Engineer: The target is TraA, a Ti-type conjugative transfer relaxase from Sphingobium yanoikuyae, possibly just one domain of it, and the binder is a nanobody.

Target sequence: MKGGIHRISSDRFIADWQSSDSQRQALSRSGDHNASGKVREAMAGMAKGLERDPQLESLLRNRTQELGLSSQSGQSLSQDLQRHLGRSLGRGLGL

Starting nanobody: QVQLVESGGGLVQAGGSLRLSCAASGFTGSIFYGYWYRQAPGKEREWVAAILTLIGFTRYADSVKGRFTISRDNAKNTVYLQMNSLKPEDTAVYYCNVQILRRGGSLEDYWGQGTQVTVSA

Structure prediction before any mutation:
Amino acid sequence: MKGGIHRISSDRFIADWQSSDSQRQALSRSGDHNASGKVREAMAGMAKGLERDPQLESLLRNRTQELGLSSQSGQSLSQDLQRHLGRSLGRGLGL
Amino acid sequence: QVQLVESGGGLVQAGGSLRLSCAASGFTGSIFYGYWYRQAPGKEREWVAAILTLIGFTRYADSVKGRFTISRDNAKNTVYLQMNSLKPEDTAVYYCNVQILRRGGSLEDYWGQGTQVTVSA
Repeated sequence: MKGGIHRISSDRFIADWQSSDSQRQALSRSGDHNASGKVREAMAGMAKGLERDPQLESLLRNRTQELGLSSQSGQSLSQDLQRHLGRSLGRGLGL
Repeated sequence: QVQLVESGGGLVQAGGSLRLSCAASGFTGSIFYGYWYRQAPGKEREWVAAILTLIGFTRYADSVKGRFTISRDNAKNTVYLQMNSLKPEDTAVYYCNVQILRRGGSLEDYWGQGTQVTVSA
């Protein structure tokens, strides 16, 4: 009832994102690509969830640096976060 | 229908231990994060611990670090809280909260009804 507070707070989202991202990268550096990939998939789920939570998404737009994002033009936060996950795979030249 | 069943609460003397369980059922998919929160009388609900269930990575509130351990059994869709070295200030209703990752990538939060933990001096 009062707790109808099933809404994920922006602080919790950021803490979970930062911890998961750090663990994902550490697993990749240690060669455990299977586990790293599973964490990345779950983090993509976190990002996709913002498409159905506009209040959380709005709060997070003021804190994108804490999520590891640079400024991006015209894209949803979900898309920016998912792109961030792809970037850490080192796929682009000029890395 | 998703159901969370919490158990393991009770009365214990300071310095004692309790183990809480939170069994989740009624869904297809998996728990992504498990959490424990607590609420003492007259206070706001506060976060206690979190676990990223895929790999077992854990985080704790400063007030419980070193005394509490969150864990999980993914085969049983169950999250646990082992509470050691309990203090009277740990007295609260403890709530399980889980994020369930559904097909299609959506995350849904579910809360248990709570279990009372009382630590006597």

What is the site like?

Analyst: It is mostly helical. The target's R12 and D16 meet polar nanobody side chains, while its L27, A42 and M46 meet hydrophobic ones. Numbering is sequential along each chain, with no antibody scheme. All structures here are modeled, and the binding effects are estimates that no experiment has checked.

Engineer: Substitutions always refer to the nanobody. What does G105E do in CDR3, where the glycine only grazes the target's G45?

Analyst: It is predicted to bind better and becomes the current lead. E105 still only grazes G45, but its neighbor S106 gains a hydrogen bond to the target's R52. The benefit may be indirect, since replacing a flexible glycine can settle a loop.

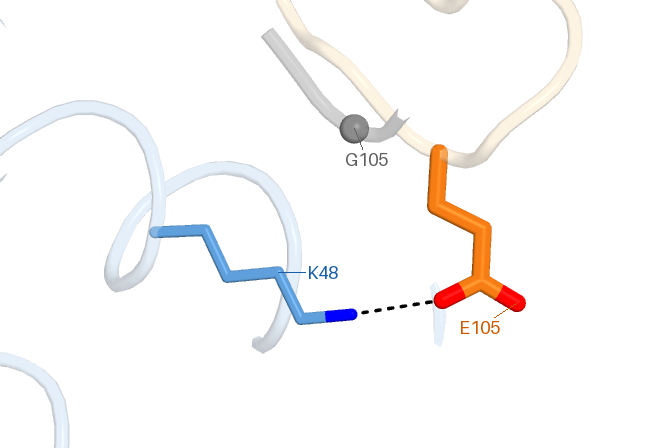
G105E near the target's K48, with the old side chain gray, the new one orange and target residues blue. Only one of the repeated predictions is pictured each time, with dashes for its possible hydrogen bonds; the text follows the consensus of the predictions, so the two can differ.

Engineer: What about L52Y in CDR2? The leucine has no steady contact with the target.

Analyst: That is predicted to bind far worse. Y52 hydrogen-bonds to the target's D16 and packs against D16 and S19. However, the nanobody's Y33 loses its packing on D16 and picks up M46, and S106 loses its bond to R52. The tyrosines may be competing for room.

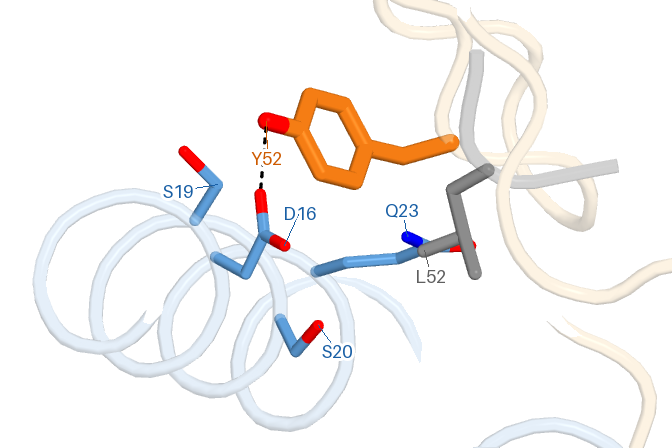
L52Y with the target's D16, S19, S20 and Q23.

Engineer: And L52Y with Q99K? Q99, in CDR3, only brushes the target's I8 and R12.

Analyst: The pair is predicted to bind worse. Y52 again reaches D16 and S19, K99 puts a positive charge near R12, and the pose shifts. The nanobody loses Y33's packing and R59's salt bridge with D16, plus the S106 bond to R52. Crowding around D16 may again be responsible.

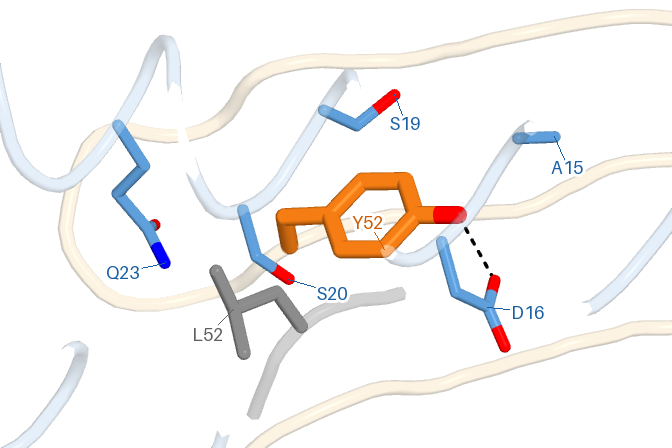
L52Y with the target's A15, D16, S19, S20 and Q23.

Engineer: D109, in CDR3, packs against the target's I8 and forms a salt bridge with R12. How does D109H fare?

Analyst: It is predicted to be damaging. Histidine keeps the I8 contact but loses the salt bridge, N97 loses its hydrogen bond to R12, and R59 now lies near that like charge. New contacts from W47 to R12 and L107 to G45 apparently cannot make up for removing the arginine's acidic partner.

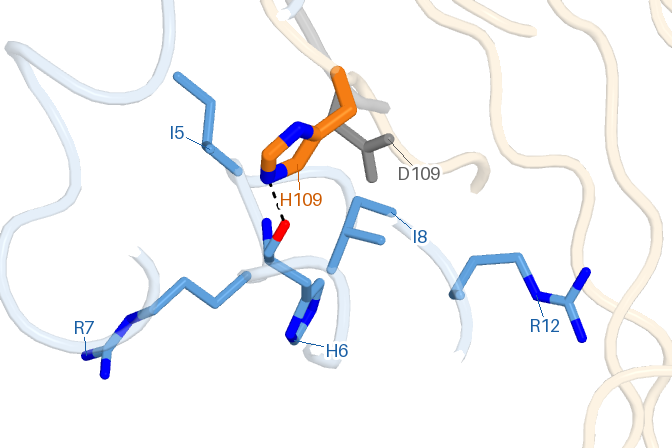
D109H with the target's I5, H6, R7, I8 and R12.

Engineer: In CDR1, F32 rests on the target's A42. What happens with F32W?

Analyst: The design is predicted to bind worse, although tryptophan keeps A42 and also reaches the target's K38. The contacts do not explain the decline.

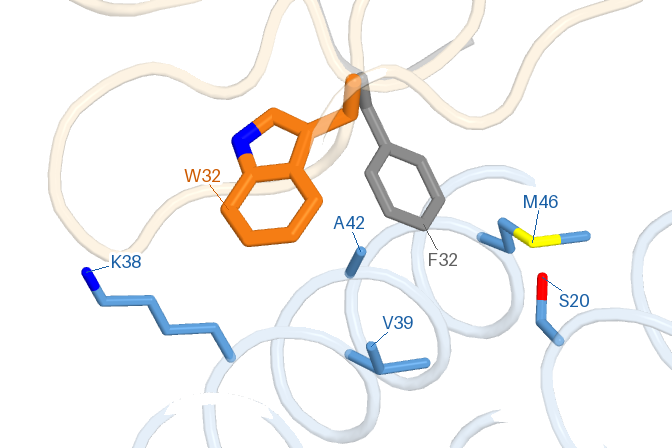
F32W with the target's S20, K38, V39, A42 and M46.

Engineer: What if L52Y comes with L54F? L54, also in CDR2, lightly touches the target's A35, K38 and V39.

Analyst: Together they are predicted to be very damaging. F54 packs against K38, while Y52 lies against S19, S20, Q23 and V39 without bonding to D16. L52Y alone is also strongly unfavorable in this lead, so the result says little about F54.

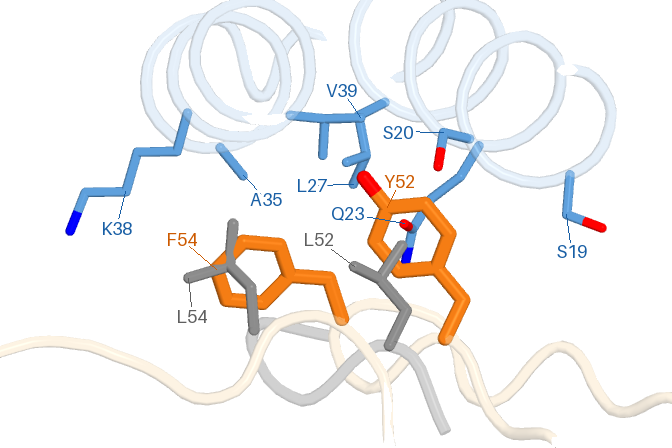
L52Y and L54F with the target's S19, S20, Q23, L27, A35, K38 and V39.

Engineer: How about L54F with Q99K, replacing two residues that only skim the target?

Analyst: This design is predicted to bind far better, so both substitutions join G105E in the current lead. F54 packs against K38 and the pose shifts, bringing the nanobody's F32 onto E41, Y33 onto A42 and L52 onto V39. That broader packing may outweigh having K99 near the positive R12, but neither substitution can take the credit alone.

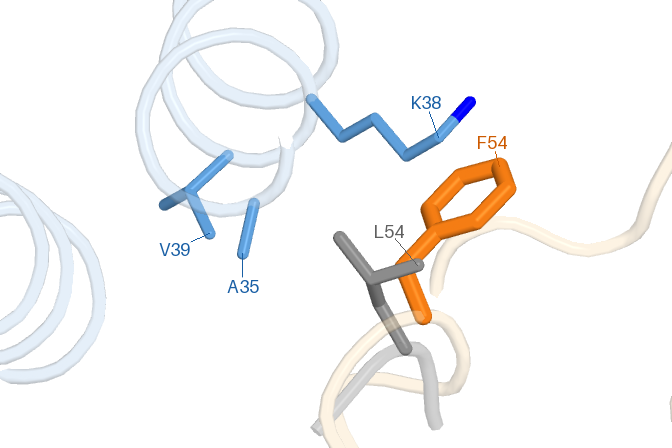
L54F with the target's A35, K38 and V39.

Engineer: Next are Y35G and G104K. Y35, in CDR1, packs against and hydrogen-bonds to the target's R12 and D16. The backbone of G104, in CDR3, bonds to its K48.

Analyst: The pair is predicted to bind far worse, and no reliable pose emerges. Glycine removes a side chain linking the target's charged residues, while lysine could disturb the loop or repel K48. Either might be responsible.

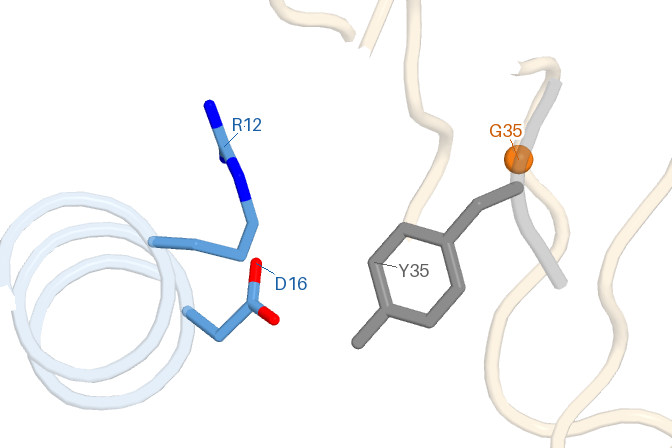
Y35G with the target's R12 and D16.

Engineer: L52 now packs against the target's V39. What does L52Y do in this setting?

Analyst: It is again predicted to be very damaging. Y52 bonds to D16 and packs against D16 and S19, and the pose shifts. F54 gains L27, A35 and V39, but F32 loses E41, Y33 loses A42 and I55 loses V39. Fitting this tyrosine alongside Y33 seems to cost contacts elsewhere.

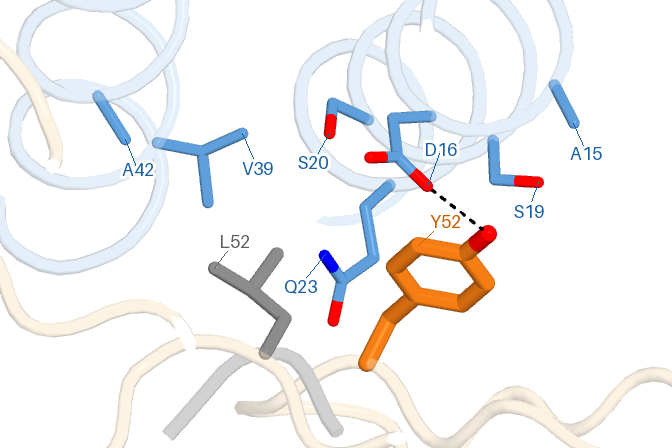
L52Y with the target's A15, D16, S19, S20, Q23, V39 and A42.

Engineer: What about Y33W with F57Q? Y33 bonds to the target's S20 and packs against A42 and M46, while F57, in CDR2, lies on S19 and Q23.

Analyst: That design is predicted to bind far worse. W33 packs against D16, A42 and M46 but lacks the S20 bond, and F32 loses E41. Q57 keeps the old packing and adds a bond to the backbone of S19. Tryptophan may be too bulky here, though the two effects cannot be separated.

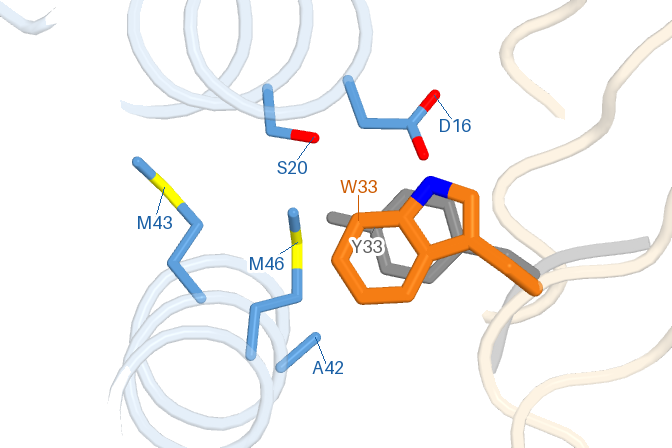
Y33W with the target's D16, S20, A42, M43 and M46.

Engineer: And F32P with R59S? F32 contacts the target's E41 and A42. R59, in CDR2, packs against A15 and forms a salt bridge with D16.

Analyst: They are predicted to be very damaging, leaving the binding pose uncertain. Proline removes the aromatic ring and may distort CDR1, while serine cannot form the salt bridge. Both could contribute.

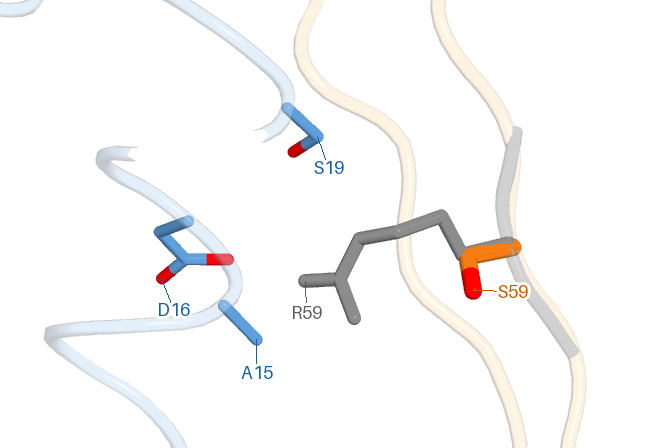
R59S, laid onto the earlier design's pose, with the target's A15, D16 and S19.

Engineer: How does Y33I with L52Y fare? In the current lead, Y33 contacts the target's S20, A42 and M46, and L52 contacts V39.

Analyst: It is predicted to bind better and becomes the current lead. I33 packs against D16, while Y52 bonds to D16 and packs against D16, S19 and Q23. The pose shifts: F32 trades E41 for S20 and V39, the framework's R45 reaches H6, I55 loses V39 and F57 loses S19. Since L52Y alone is strongly unfavorable in the same background, the smaller isoleucine probably makes room for the tyrosine.

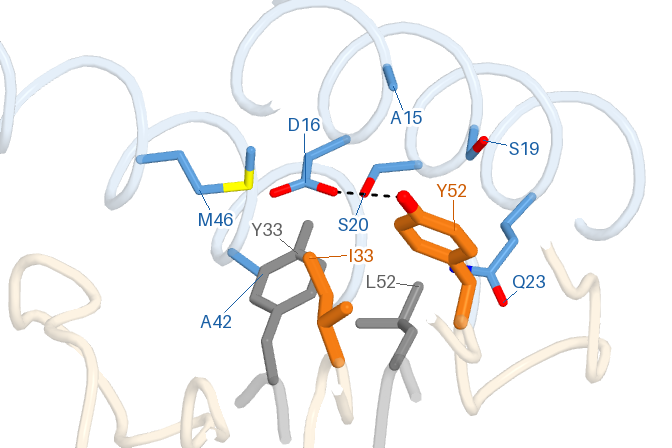
L52Y and Y33I with the target's A15, D16, S19, S20, Q23, A42 and M46.

Engineer: What does I33G do, given that the isoleucine packs against the target's D16?

Analyst: It is predicted to bind far worse. Glycine makes no lasting contact, F32 loses S20, and F54 loses A35 and its backbone bond to Q23. K99 gains a salt bridge with D16, but that seems insufficient. Position 33 probably needs some bulk to support the surrounding packing.

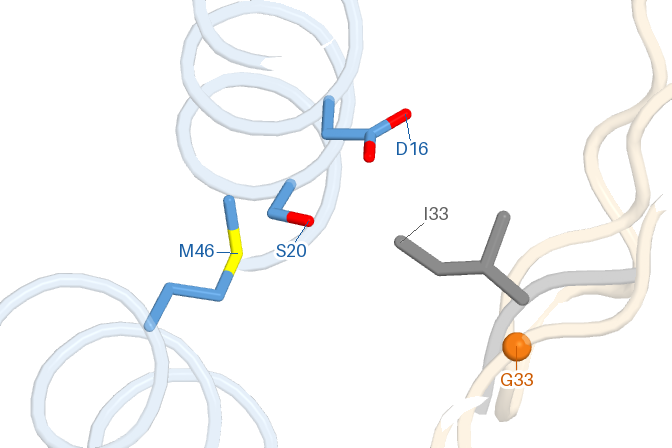
I33G with the target's D16, S20 and M46.

Engineer: Suppose I33G comes with K99E, replacing the lysine that sits near the target's R12.

Analyst: That is also predicted to be very damaging, with no dependable pose. Glutamate might seem a natural partner for R12, but it does not rescue I33G. Its effect alone remains unknown.

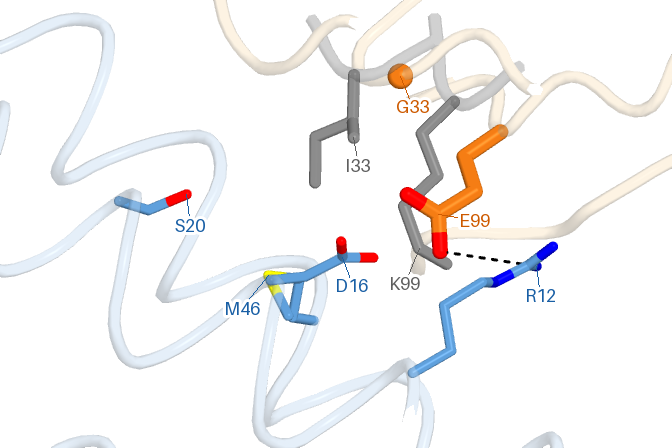
K99E and I33G with the target's R12, D16, S20 and M46.

Engineer: F57 now packs against the target's S22 and Q23. What about F57N?

Analyst: It is predicted to be tolerated, with about the same binding, so the current lead stays. N57 only brushes S19 and Q23, while G104 gains a backbone bond to E41. The ring appears dispensable against this polar surface.

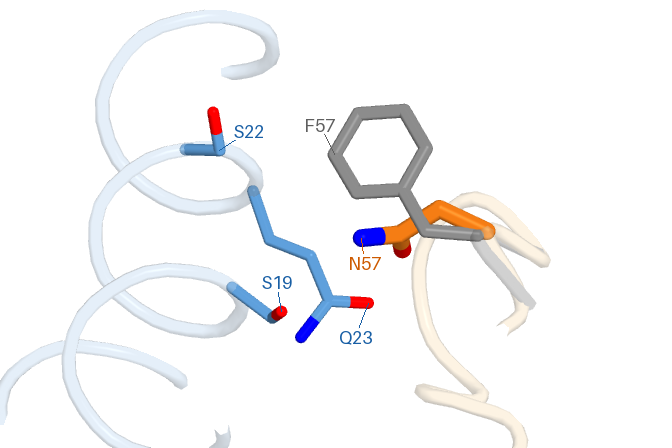
F57N with the target's S19, S22 and Q23.

Engineer: And L101I in CDR3, where the leucine rests on the target's A42?

Analyst: Predicted binding is essentially unchanged, and the lead keeps its leucine. Isoleucine also packs against A42, suggesting that either hydrophobic shape fits.

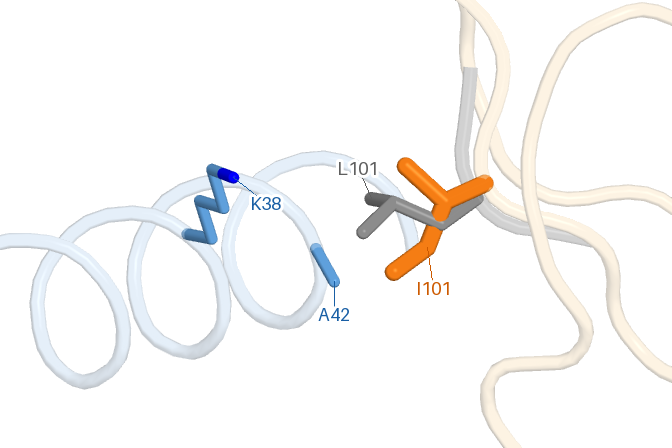
L101I with the target's K38 and A42.

Engineer: F54 packs against the target's L27, A35, K38 and V39, and its backbone bonds to Q23. What happens with F54N?

Analyst: The design is predicted to bind far worse and has no well-defined pose. A small polar amide probably cannot cover that largely nonpolar patch, which includes the lysine's hydrocarbon stem. As a lone substitution, this points directly to the importance of position 54.

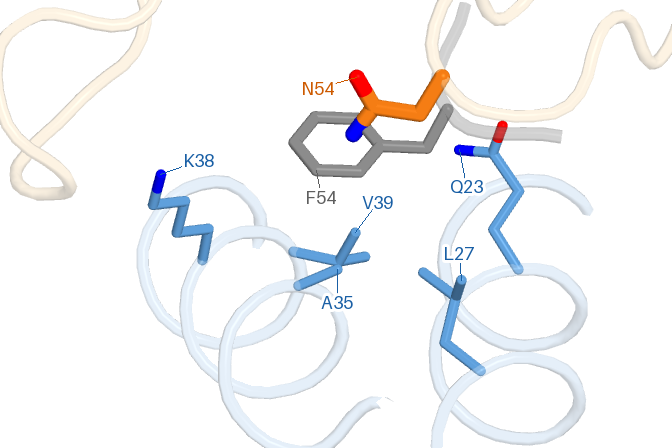
F54N, laid onto the earlier design's pose, with the target's Q23, L27, A35, K38 and V39.

Engineer: What about I33H with D109Q? I33 contacts the target's D16, while D109 contacts I8 and pairs with R12.

Analyst: The combination is predicted to be very damaging, and its placement is unresolved. Glutamine removes the charge facing R12, echoing D109H, and histidine puts a polar ring beside Y52. Their shares of the damage are unclear.

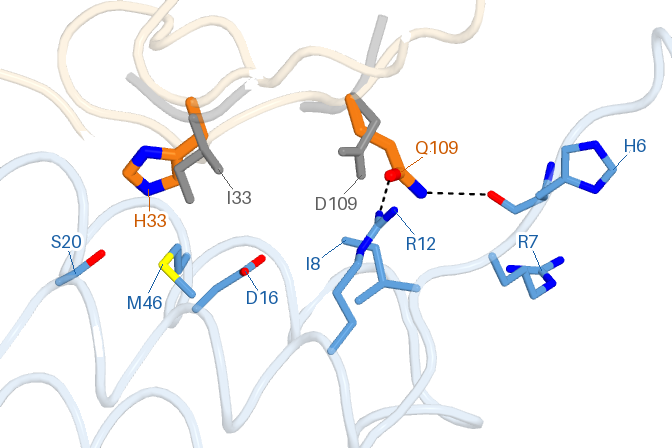
I33H and D109Q with the target's H6, R7, I8, R12, D16, S20 and M46.

Engineer: And Y35T with E108R? Y35 still engages the target's R12 and D16, and E108, in CDR3, forms a salt bridge with its R52.

Analyst: This is predicted to bind worse. Neither new residue keeps a steady contact. W47 and Y52 pick up R12, but Y37 loses its bond to it, R45 loses H6 and R59 loses A15. Threonine is probably too short, and arginine has the wrong charge for R52, so either could matter.

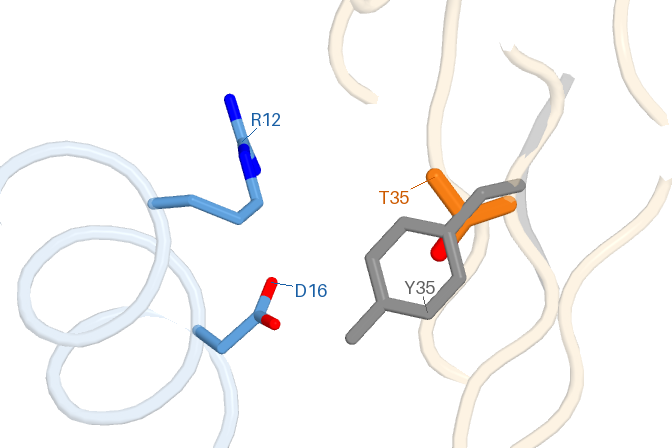
Y35T with the target's R12 and D16.

Engineer: Which design is best overall?

Analyst: The one carrying Y33I, L52Y, L54F, Q99K and G105E. It is predicted to bind far better than the starting nanobody, with a confidently modeled interface.

Its sequence: QVQLVESGGGLVQAGGSLRLSCAASGFTGSIFIGYWYRQAPGKEREWVAAIYTFIGFTRYADSVKGRFTISRDNAKNTVYLQMNSLKPEDTAVYYCNVKILRRGESLEDYWGQGTQVTVSA

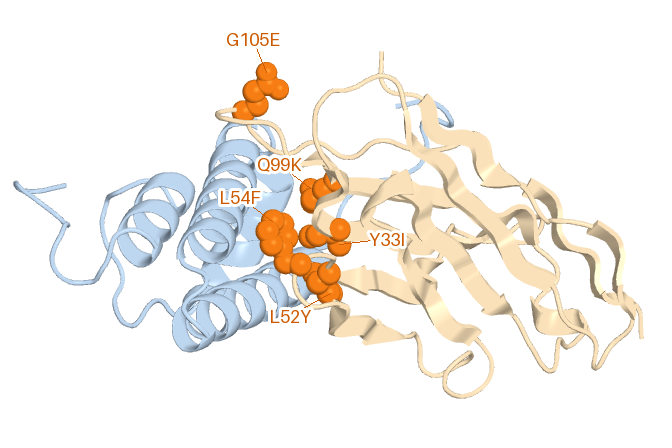
The whole final complex, with the target pale blue, the nanobody pale orange and the side chains that differ from the start as orange spheres.

Engineer: So what does this target want from a binder?

Analyst: The predictions favor polar partners around the target's R12 and D16. The nanobody's D109 supplies a negative charge for R12, Y37 and N97 hydrogen-bond to it, Y35 bridges R12 and D16, and Y52 bonds to D16. Y52 is favored only alongside isoleucine at 33, which seems to leave room while still providing packing.

They also favor a large hydrophobic side chain at 54 for the target's L27, A35, K38 and V39, and phenylalanine over tryptophan at 32, against V39 and A42. In CDR3, glutamate is preferred to glycine at 105, with S106 and E108 facing the target's R52. Position 57 accepts asparagine, and 101 accepts either leucine or isoleucine.

The changes to avoid, on these predictions, are tyrosines at both 33 and 52, glycine at 33, a small polar residue at 54 and loss of the acid at 109. Shortening Y35 also looks risky, though that evidence comes only from paired substitutions.